# A helical minibinder against a DUF4276 family protein

The starting design is a 67-residue minibinder that lays two helices against a DUF4276 family protein from Pseudomonadota. All structures and binding changes described here are computed, and none is confirmed by measurement.

Target sequence: MVKVGFIVEGETEKIIIQSSKFRNFLQNYGYELLDPVIDATGGGNLLPKNIQQYIDRIQINQPDKIFVLTDLENDTSSETLRKRISHPDIEVVFIAVKAIEAWFLADTQAMVKFLRTDDFIEQFPEQTPDKPWDRIKEIINQLNVRGAGSKVILAKRMIKHYEFSIENSANHPHCPSAKEFIDYFRE

Starting binder: QDYLDLSDLELYDRLTDEVFAAFKAAGGSSGDDMSWEENEELYDDIEAALDRALSARDRERRARRRQ

The predicted pose of the binder on its target:
């Protein structure tokens, strides 16, 4: 088993990465997720000057590979962001395009369960006009359905009650950031 | 509808609807007017209610199997 550690931008990412569905996915492909997943509490803390403290913490558990998962900022490219977050001990910087909540929008069946409607699809989850979180709130208001709660609460509900998985997001025809993430571990 | 026959999602949705309805009937905020603290407490209450309901369902299922 390849022991893997994750440093993530925020608590939503931590909840998703630590989920039983993702642990099982990793185990199926020969990876073991080490605890804890490190929440950097913001993308600025992932920059090279700041990330060393999190590298040092995760190295205590002697991972074989260290990954980063972060959101893409509106005014930059994935290529630029990967260059900005470079570190010799990081194997891959994974990027959720727009934000991690785009991966919720991309899991059609989880969204259908959350919204309690059969008619939901987000055609381009990574191309919402504003932040994906704002898109989720817009959908809720348009459908006049129960609210999402906070980002953290929605993540917990998506995992625990609506069967969200990154694999489902990766199966969306237009969510390549989730597909690239999943495909890395399948290879 | 017997709670023993509800799926976990159906039970969660029912409890969610009941907790929100009780909160609203008691004069609580709704939608975007709800404070962060109210929102966190409501979802904690829903999860606690779900845990109690699942425990009761498990006890009843075990009792029926012993018969």

Residues numbered above 100 belong to the target, and all others named here belong to the binder. On helix 1, L9 rests against K113 and Y162, while Y12 lies against H161 and Y162 and hydrogen-bonds to R157. D13 and D17 form salt bridges with R146 and R116, respectively.

On helix 2, N39 touches G149 and E40 touches I153. Y43 lies across G149, I153 and R157, hydrogen-bonding to R157 and the G147 backbone. E47 pairs with K160 and hydrogen-bonds to H161.

Each round mutates the running best, initially this design, and is judged against it.

## Helix 1 and the target's K160–Y162 patch

Round 1. Looking at F20E, the predicted binding verdict is unfavorable. F20, on helix 1, has no stable contact with the target, and the glutamate variant cannot be placed reliably. An acid might seem suited to this basic surface, and the contacts do not explain the loss.

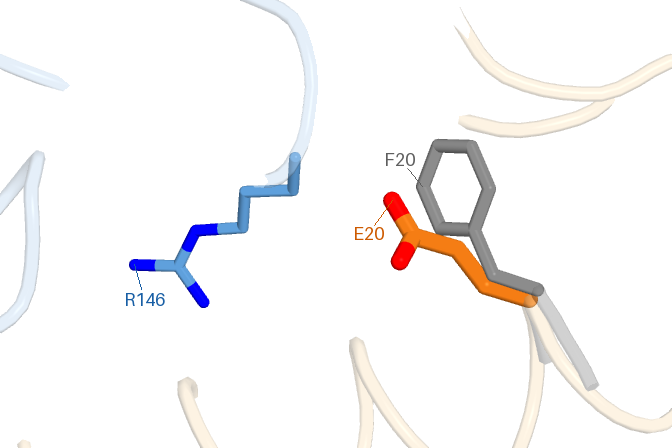
F20E overlaid on the earlier pose near target R146, with the old side chain gray, the new one orange and target residues blue. Dashes in these pictures mark polar contacts in a single prediction; only those that persist from model to model count as bonds in the text.

Round 2. The predicted consequence of L9Q is greatly weakened binding. Leucine offers a nonpolar surface to target K113 and Y162, whereas the glutamine variant has no dependable pose. A polar amide probably makes a poor partner for the lysine's hydrocarbon stem and the tyrosine ring.

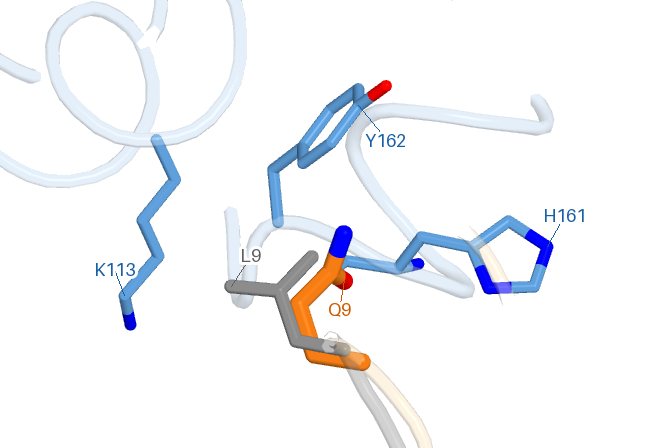
L9Q overlaid on the earlier pose, with target K113, H161 and Y162.

Round 3. For the E47D variant, we'd expect binding to be weaker than the running best's. Aspartate keeps the charge but is one methylene shorter, so it may struggle to reach target K160 and H161 from helix 2. This is an inference, since the variant's placement is uncertain.

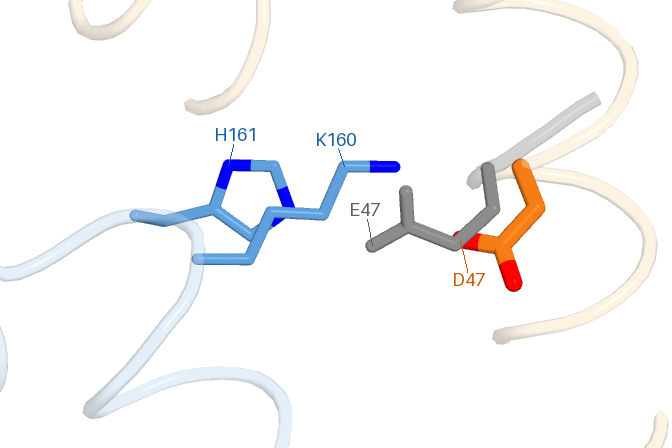
E47D overlaid on the earlier pose, with target K160 and H161.

Round 4. Once L9Y is made, the modelled interaction with the target is undermined. No trustworthy pose shows what replaces leucine's packing against K113 and Y162. The penalty is smaller than with glutamine, suggesting that a ring supplies some useful nonpolar surface but fits less well than leucine.

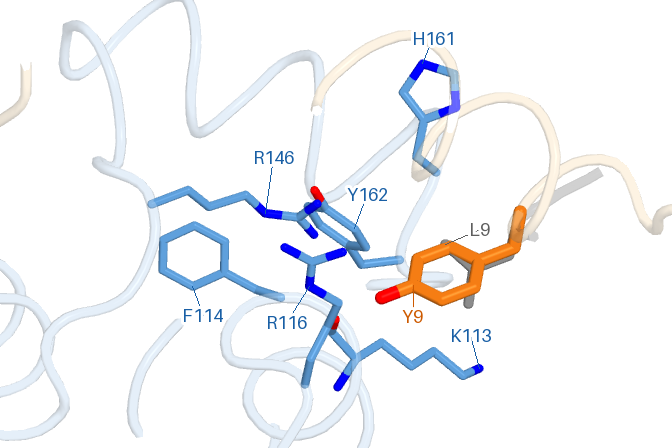
L9Y overlaid on the earlier pose, with target residues including K113, F114 and Y162.

Round 5. Looking at T16V, the computed verdict on binding is unfavorable. T16, on helix 1, only grazes target R146, and valine exchanges its hydroxyl for a methyl group. The variant's position is unresolved, and so faint a contact offers little explanation.

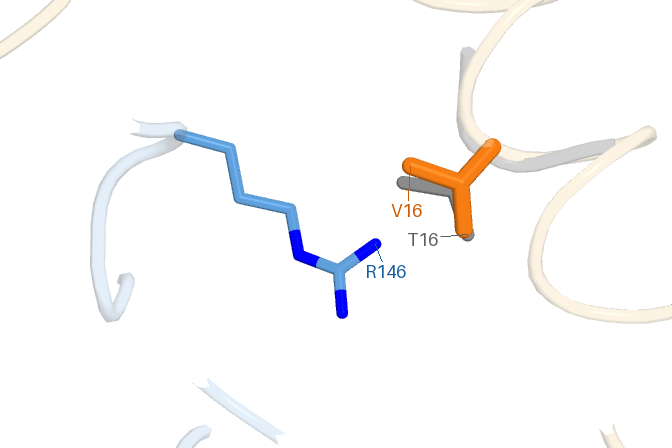
T16V overlaid on the earlier pose, with target R146.

Round 6. The expected consequence of Y12L is weakened binding. Leucine has neither a hydroxyl to offer target R157 nor a flat ring to lay against H161 and Y162. Either loss could matter, though the variant gives no firm pose to inspect.

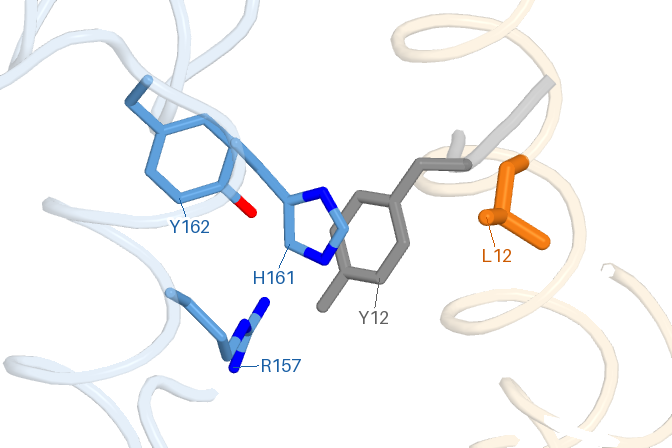
Y12L with target R157, H161 and Y162.

## Helix 2 and the target's G149–K156 stretch

Round 7. For the A56E variant, we'd expect binding to be stronger than the running best's. Neither alanine nor glutamate at this helix 2 position keeps contact with the target. Extra negative charge might favor the basic site from a distance, but no direct contact accounts for the gain. A56E is carried forward.

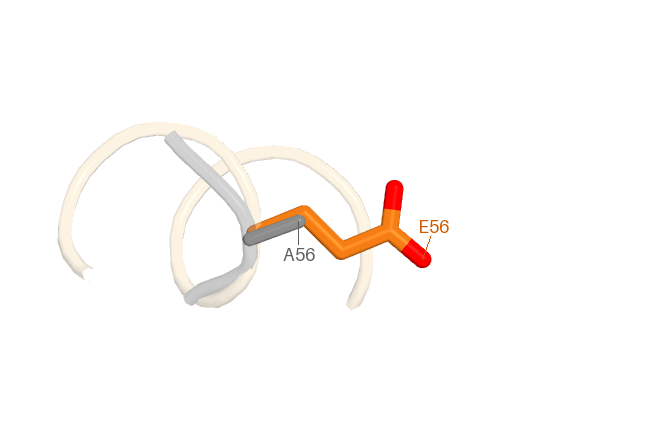
A56E with the old binder overlaid on the new pose and no target residue near enough to draw.

Round 8. Once E40K is made, the predicted interaction is severely undermined. In the running best, E40 now forms a salt bridge with target K156. Lysine would turn that attraction into repulsion, a plausible reason why no reliable arrangement emerges.

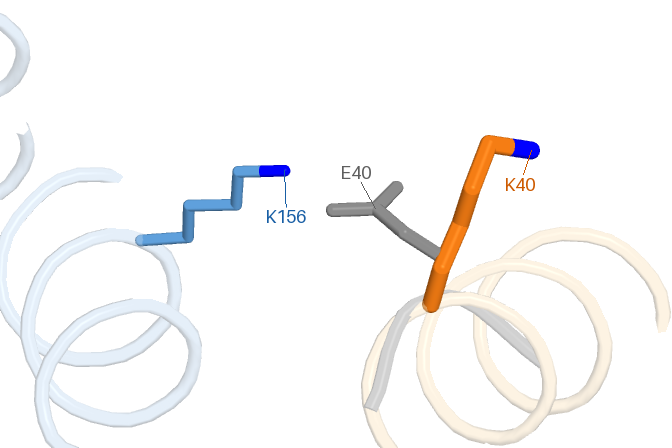
E40K overlaid on the earlier pose, with target K156.

Round 9. Looking at L9A + F20L + N39D, the predicted verdict is strongly unfavorable. In the running best, L9 meets K113 and Y162, and F20 now covers G147 and G149. N39 touches I153 and hydrogen-bonds to S150, including its backbone. The mutations shrink two hydrophobic side chains and remove a hydrogen-bond donor, leaving the pose uncertain. The blame cannot be assigned to any one of them.

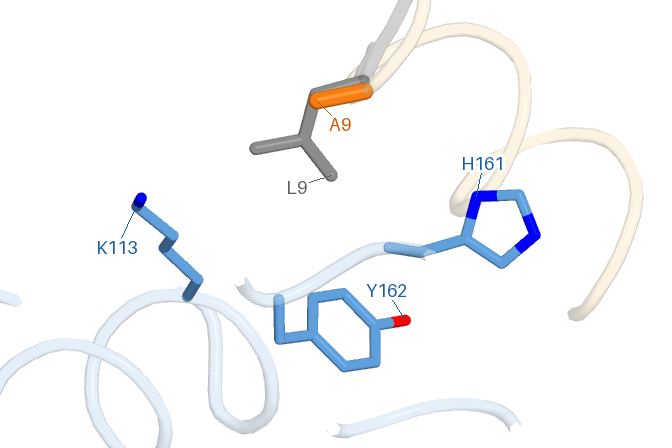
L9A overlaid on the earlier pose, with target K113, H161 and Y162.

## Around target H161 and the R146–G149 segment

Round 10. The computed consequence of Y12W is much weaker binding. Tryptophan is aromatic too, but it is bulkier and lacks tyrosine's hydroxyl. It may fit poorly among target R157, H161 and Y162, although its placement is too doubtful to tell.

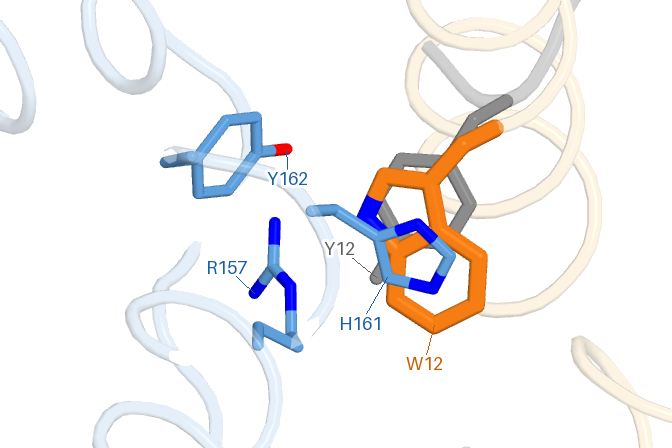
Y12W overlaid on the earlier pose, with target R157, H161 and Y162.

Round 11. For the G31N variant, we'd expect weaker binding than the running best's. G31, in a binder loop, just brushes target G149. Asparagine settles against G147, and neighboring D32 gains contact with K137. These added contacts do not explain the decline; perhaps the loop benefits from glycine's flexibility unless a replacement offers enough in return.

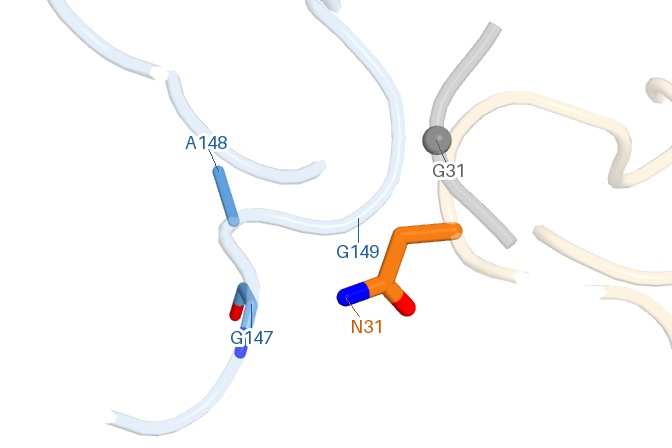
G31N with target G147, A148 and G149.

Round 12. Once Y12Q is made, the modelled interaction is sharply undermined. Glutamine can hydrogen-bond, but it cannot reproduce the ring's packing against target H161 and Y162, and no convincing pose results. Polarity alone seems insufficient here.

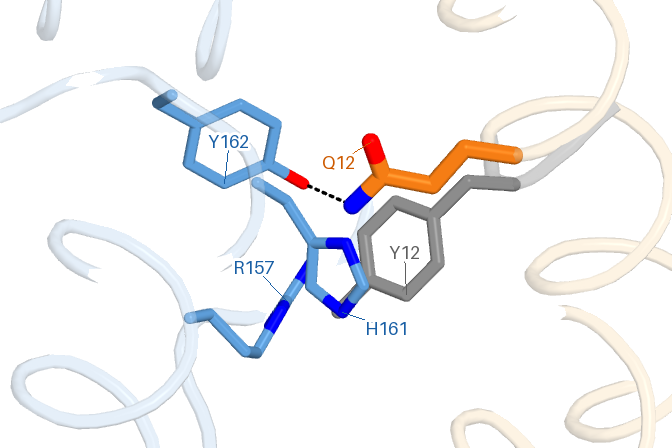
Y12Q with target R157, H161 and Y162.

Round 13. Looking at L50Q, the predicted verdict is unfavorable. L50, on helix 2, makes only glancing contact with target H161, and the variant has no settled placement. Lost nonpolar surface may matter, but the contacts say little.

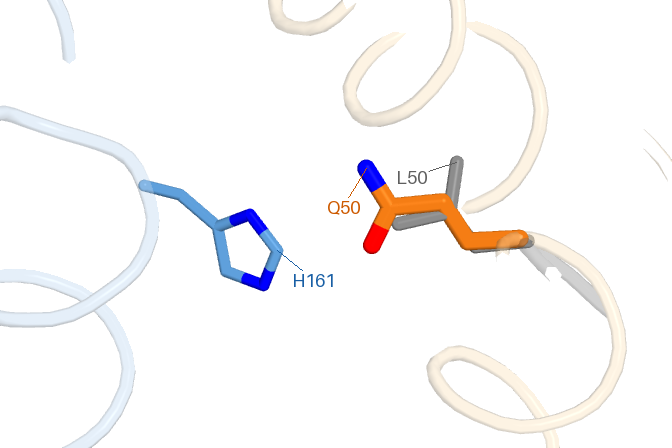
L50Q with target H161.

Round 14. The predicted consequence of T16V + F20D + L50Y is greatly strengthened binding. V16 rests against target R146, as T16 does in the running best. D20 trades phenylalanine's contacts with G147 and G149 for packing and a salt bridge with R146. Y50 lies against H161, which leucine hardly reaches. Elsewhere, D13 shifts its salt bridge from R146 to R116 and adds a backbone hydrogen bond there, while E47 gains packing against H161.

Better charge pairing and a broader surface against the histidine could both contribute, but no mutation is isolated. T16V alone is unfavorable in round 5, as is a different acid at position 20 in round 1, so context may matter. All three mutations join A56E in the running best.

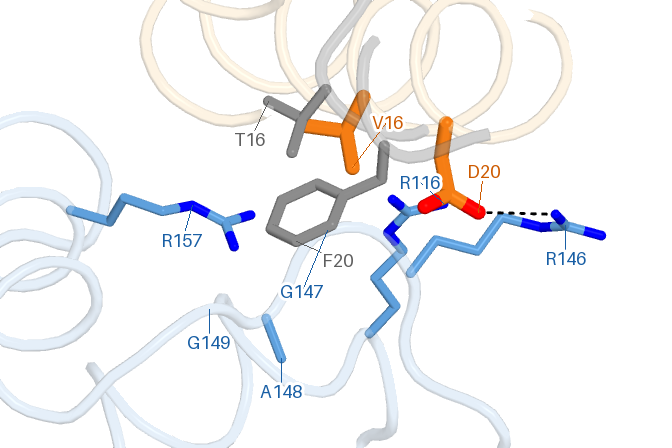
F20D and T16V with target residues including R116, R146, G147 and G149.

Round 15. For the Y12M variant, we'd expect binding to be far weaker than the running best's. Tyrosine still engages target R157, H161 and Y162, while the methionine variant cannot be positioned with confidence. Together with leucine, tryptophan and glutamine, this suggests that the site favors tyrosine's particular combination of ring and hydroxyl.

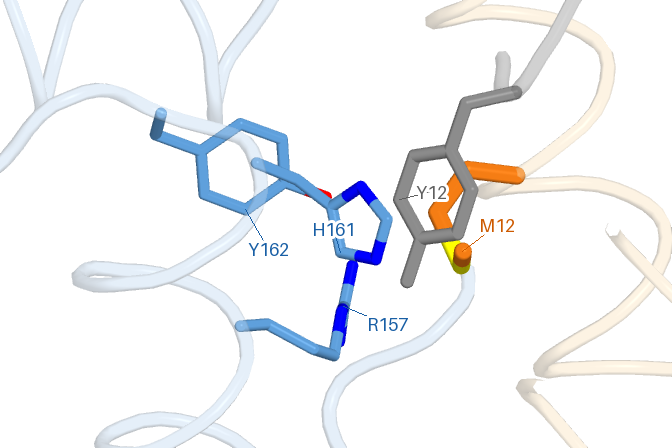
Y12M with target R157, H161 and Y162.

## The middle of helix 2 and the binder loop

Round 16. Once D44N is made, the computed interaction is strengthened. Neither residue at this helix 2 position holds a target contact, but binder D51 gains a salt bridge with K160. Removing a charge may help nearby acids rearrange, so the benefit appears indirect. D44N is carried forward.

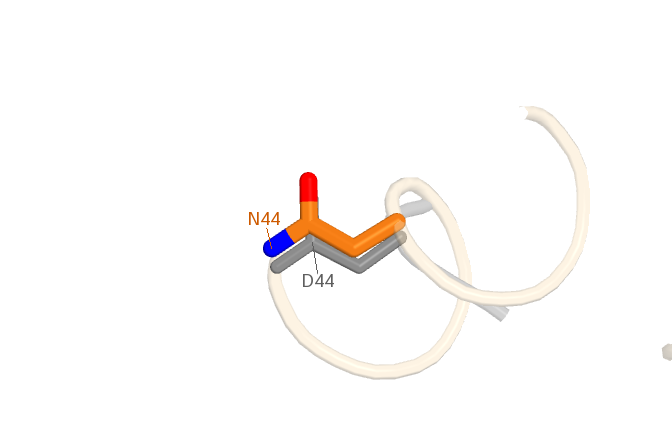
D44N, with no target residue near enough to draw.

Round 17. Looking at G31E, the predicted verdict is roughly neutral. G31 now has no lasting target contact, whereas glutamate forms a salt bridge with R146 and a hydrogen bond to the G147 backbone. These may just repay the cost of replacing glycine, which asparagine's packing apparently does not. The running best keeps G31.

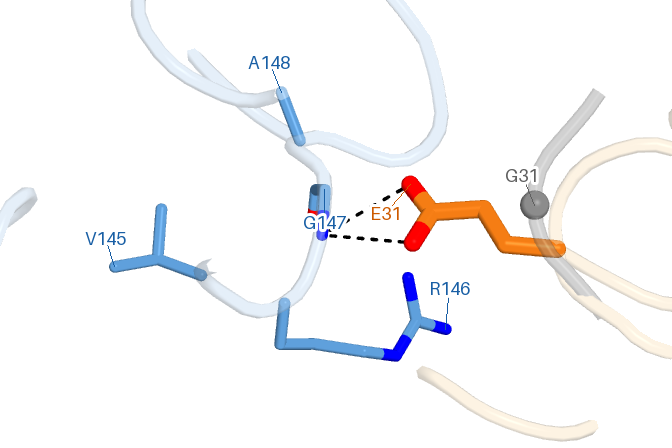
G31E with target V145, R146, G147 and A148.

Round 18. The expected consequence of K24E + Y43L + E47Q is greatly weakened binding. K24, on helix 1, has no regular target partner. Y43L removes the ring now lying across I153, K156 and R157, and E47Q removes the charge that pairs with K160. Both are plausible causes, but the pose is unreliable and the three effects cannot be separated.

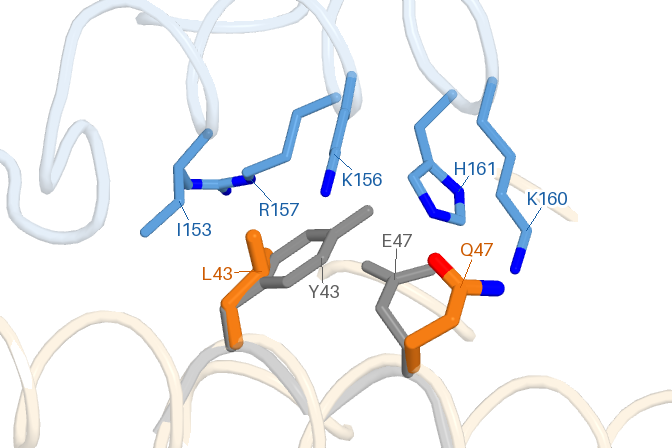
Y43L and E47Q overlaid on the earlier pose, with target I153, K156, R157, K160 and H161.

## The whole interface

The best design overall comes from round 16 and carries T16V + F20D + D44N + L50Y + A56E. It has a confidently modelled interface and is predicted to bind far better than the start.

Final binder: QDYLDLSDLELYDRLVDEVDAAFKAAGGSSGDDMSWEENEELYNDIEAAYDRALSERDRERRARRRQ

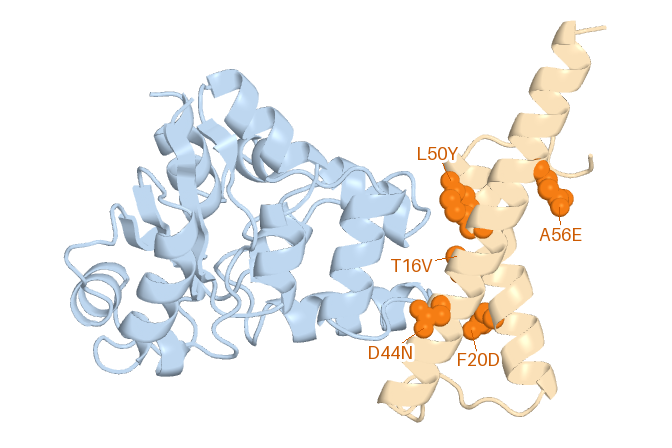
The final complex, with the target pale blue, the binder pale orange and side chains that differ from the start as orange spheres.

The predictions favor a binder that combines close nonpolar packing with well-placed acids. Position 9 prefers leucine against target K113 and Y162, and position 12 prefers tyrosine among R157, H161 and Y162. In the best design, Y43 covers I153, K156 and R157, Y50 meets H161, and N39 touches G149, though their individual contributions are untested.

Around these, D13 and D17 pair with target R116, and E47 and D51 with K160. V16, D20 and Y50 are favored as a set, while N44 and E56 help without steady contact.

The predictions argue against replacing L9 or Y12, shortening E47 or reversing the charge at position 40, and against glutamine at 50 or asparagine at 31. They also discourage adding acids indiscriminately: even on this basic surface, the value of a negative charge depends on where it sits.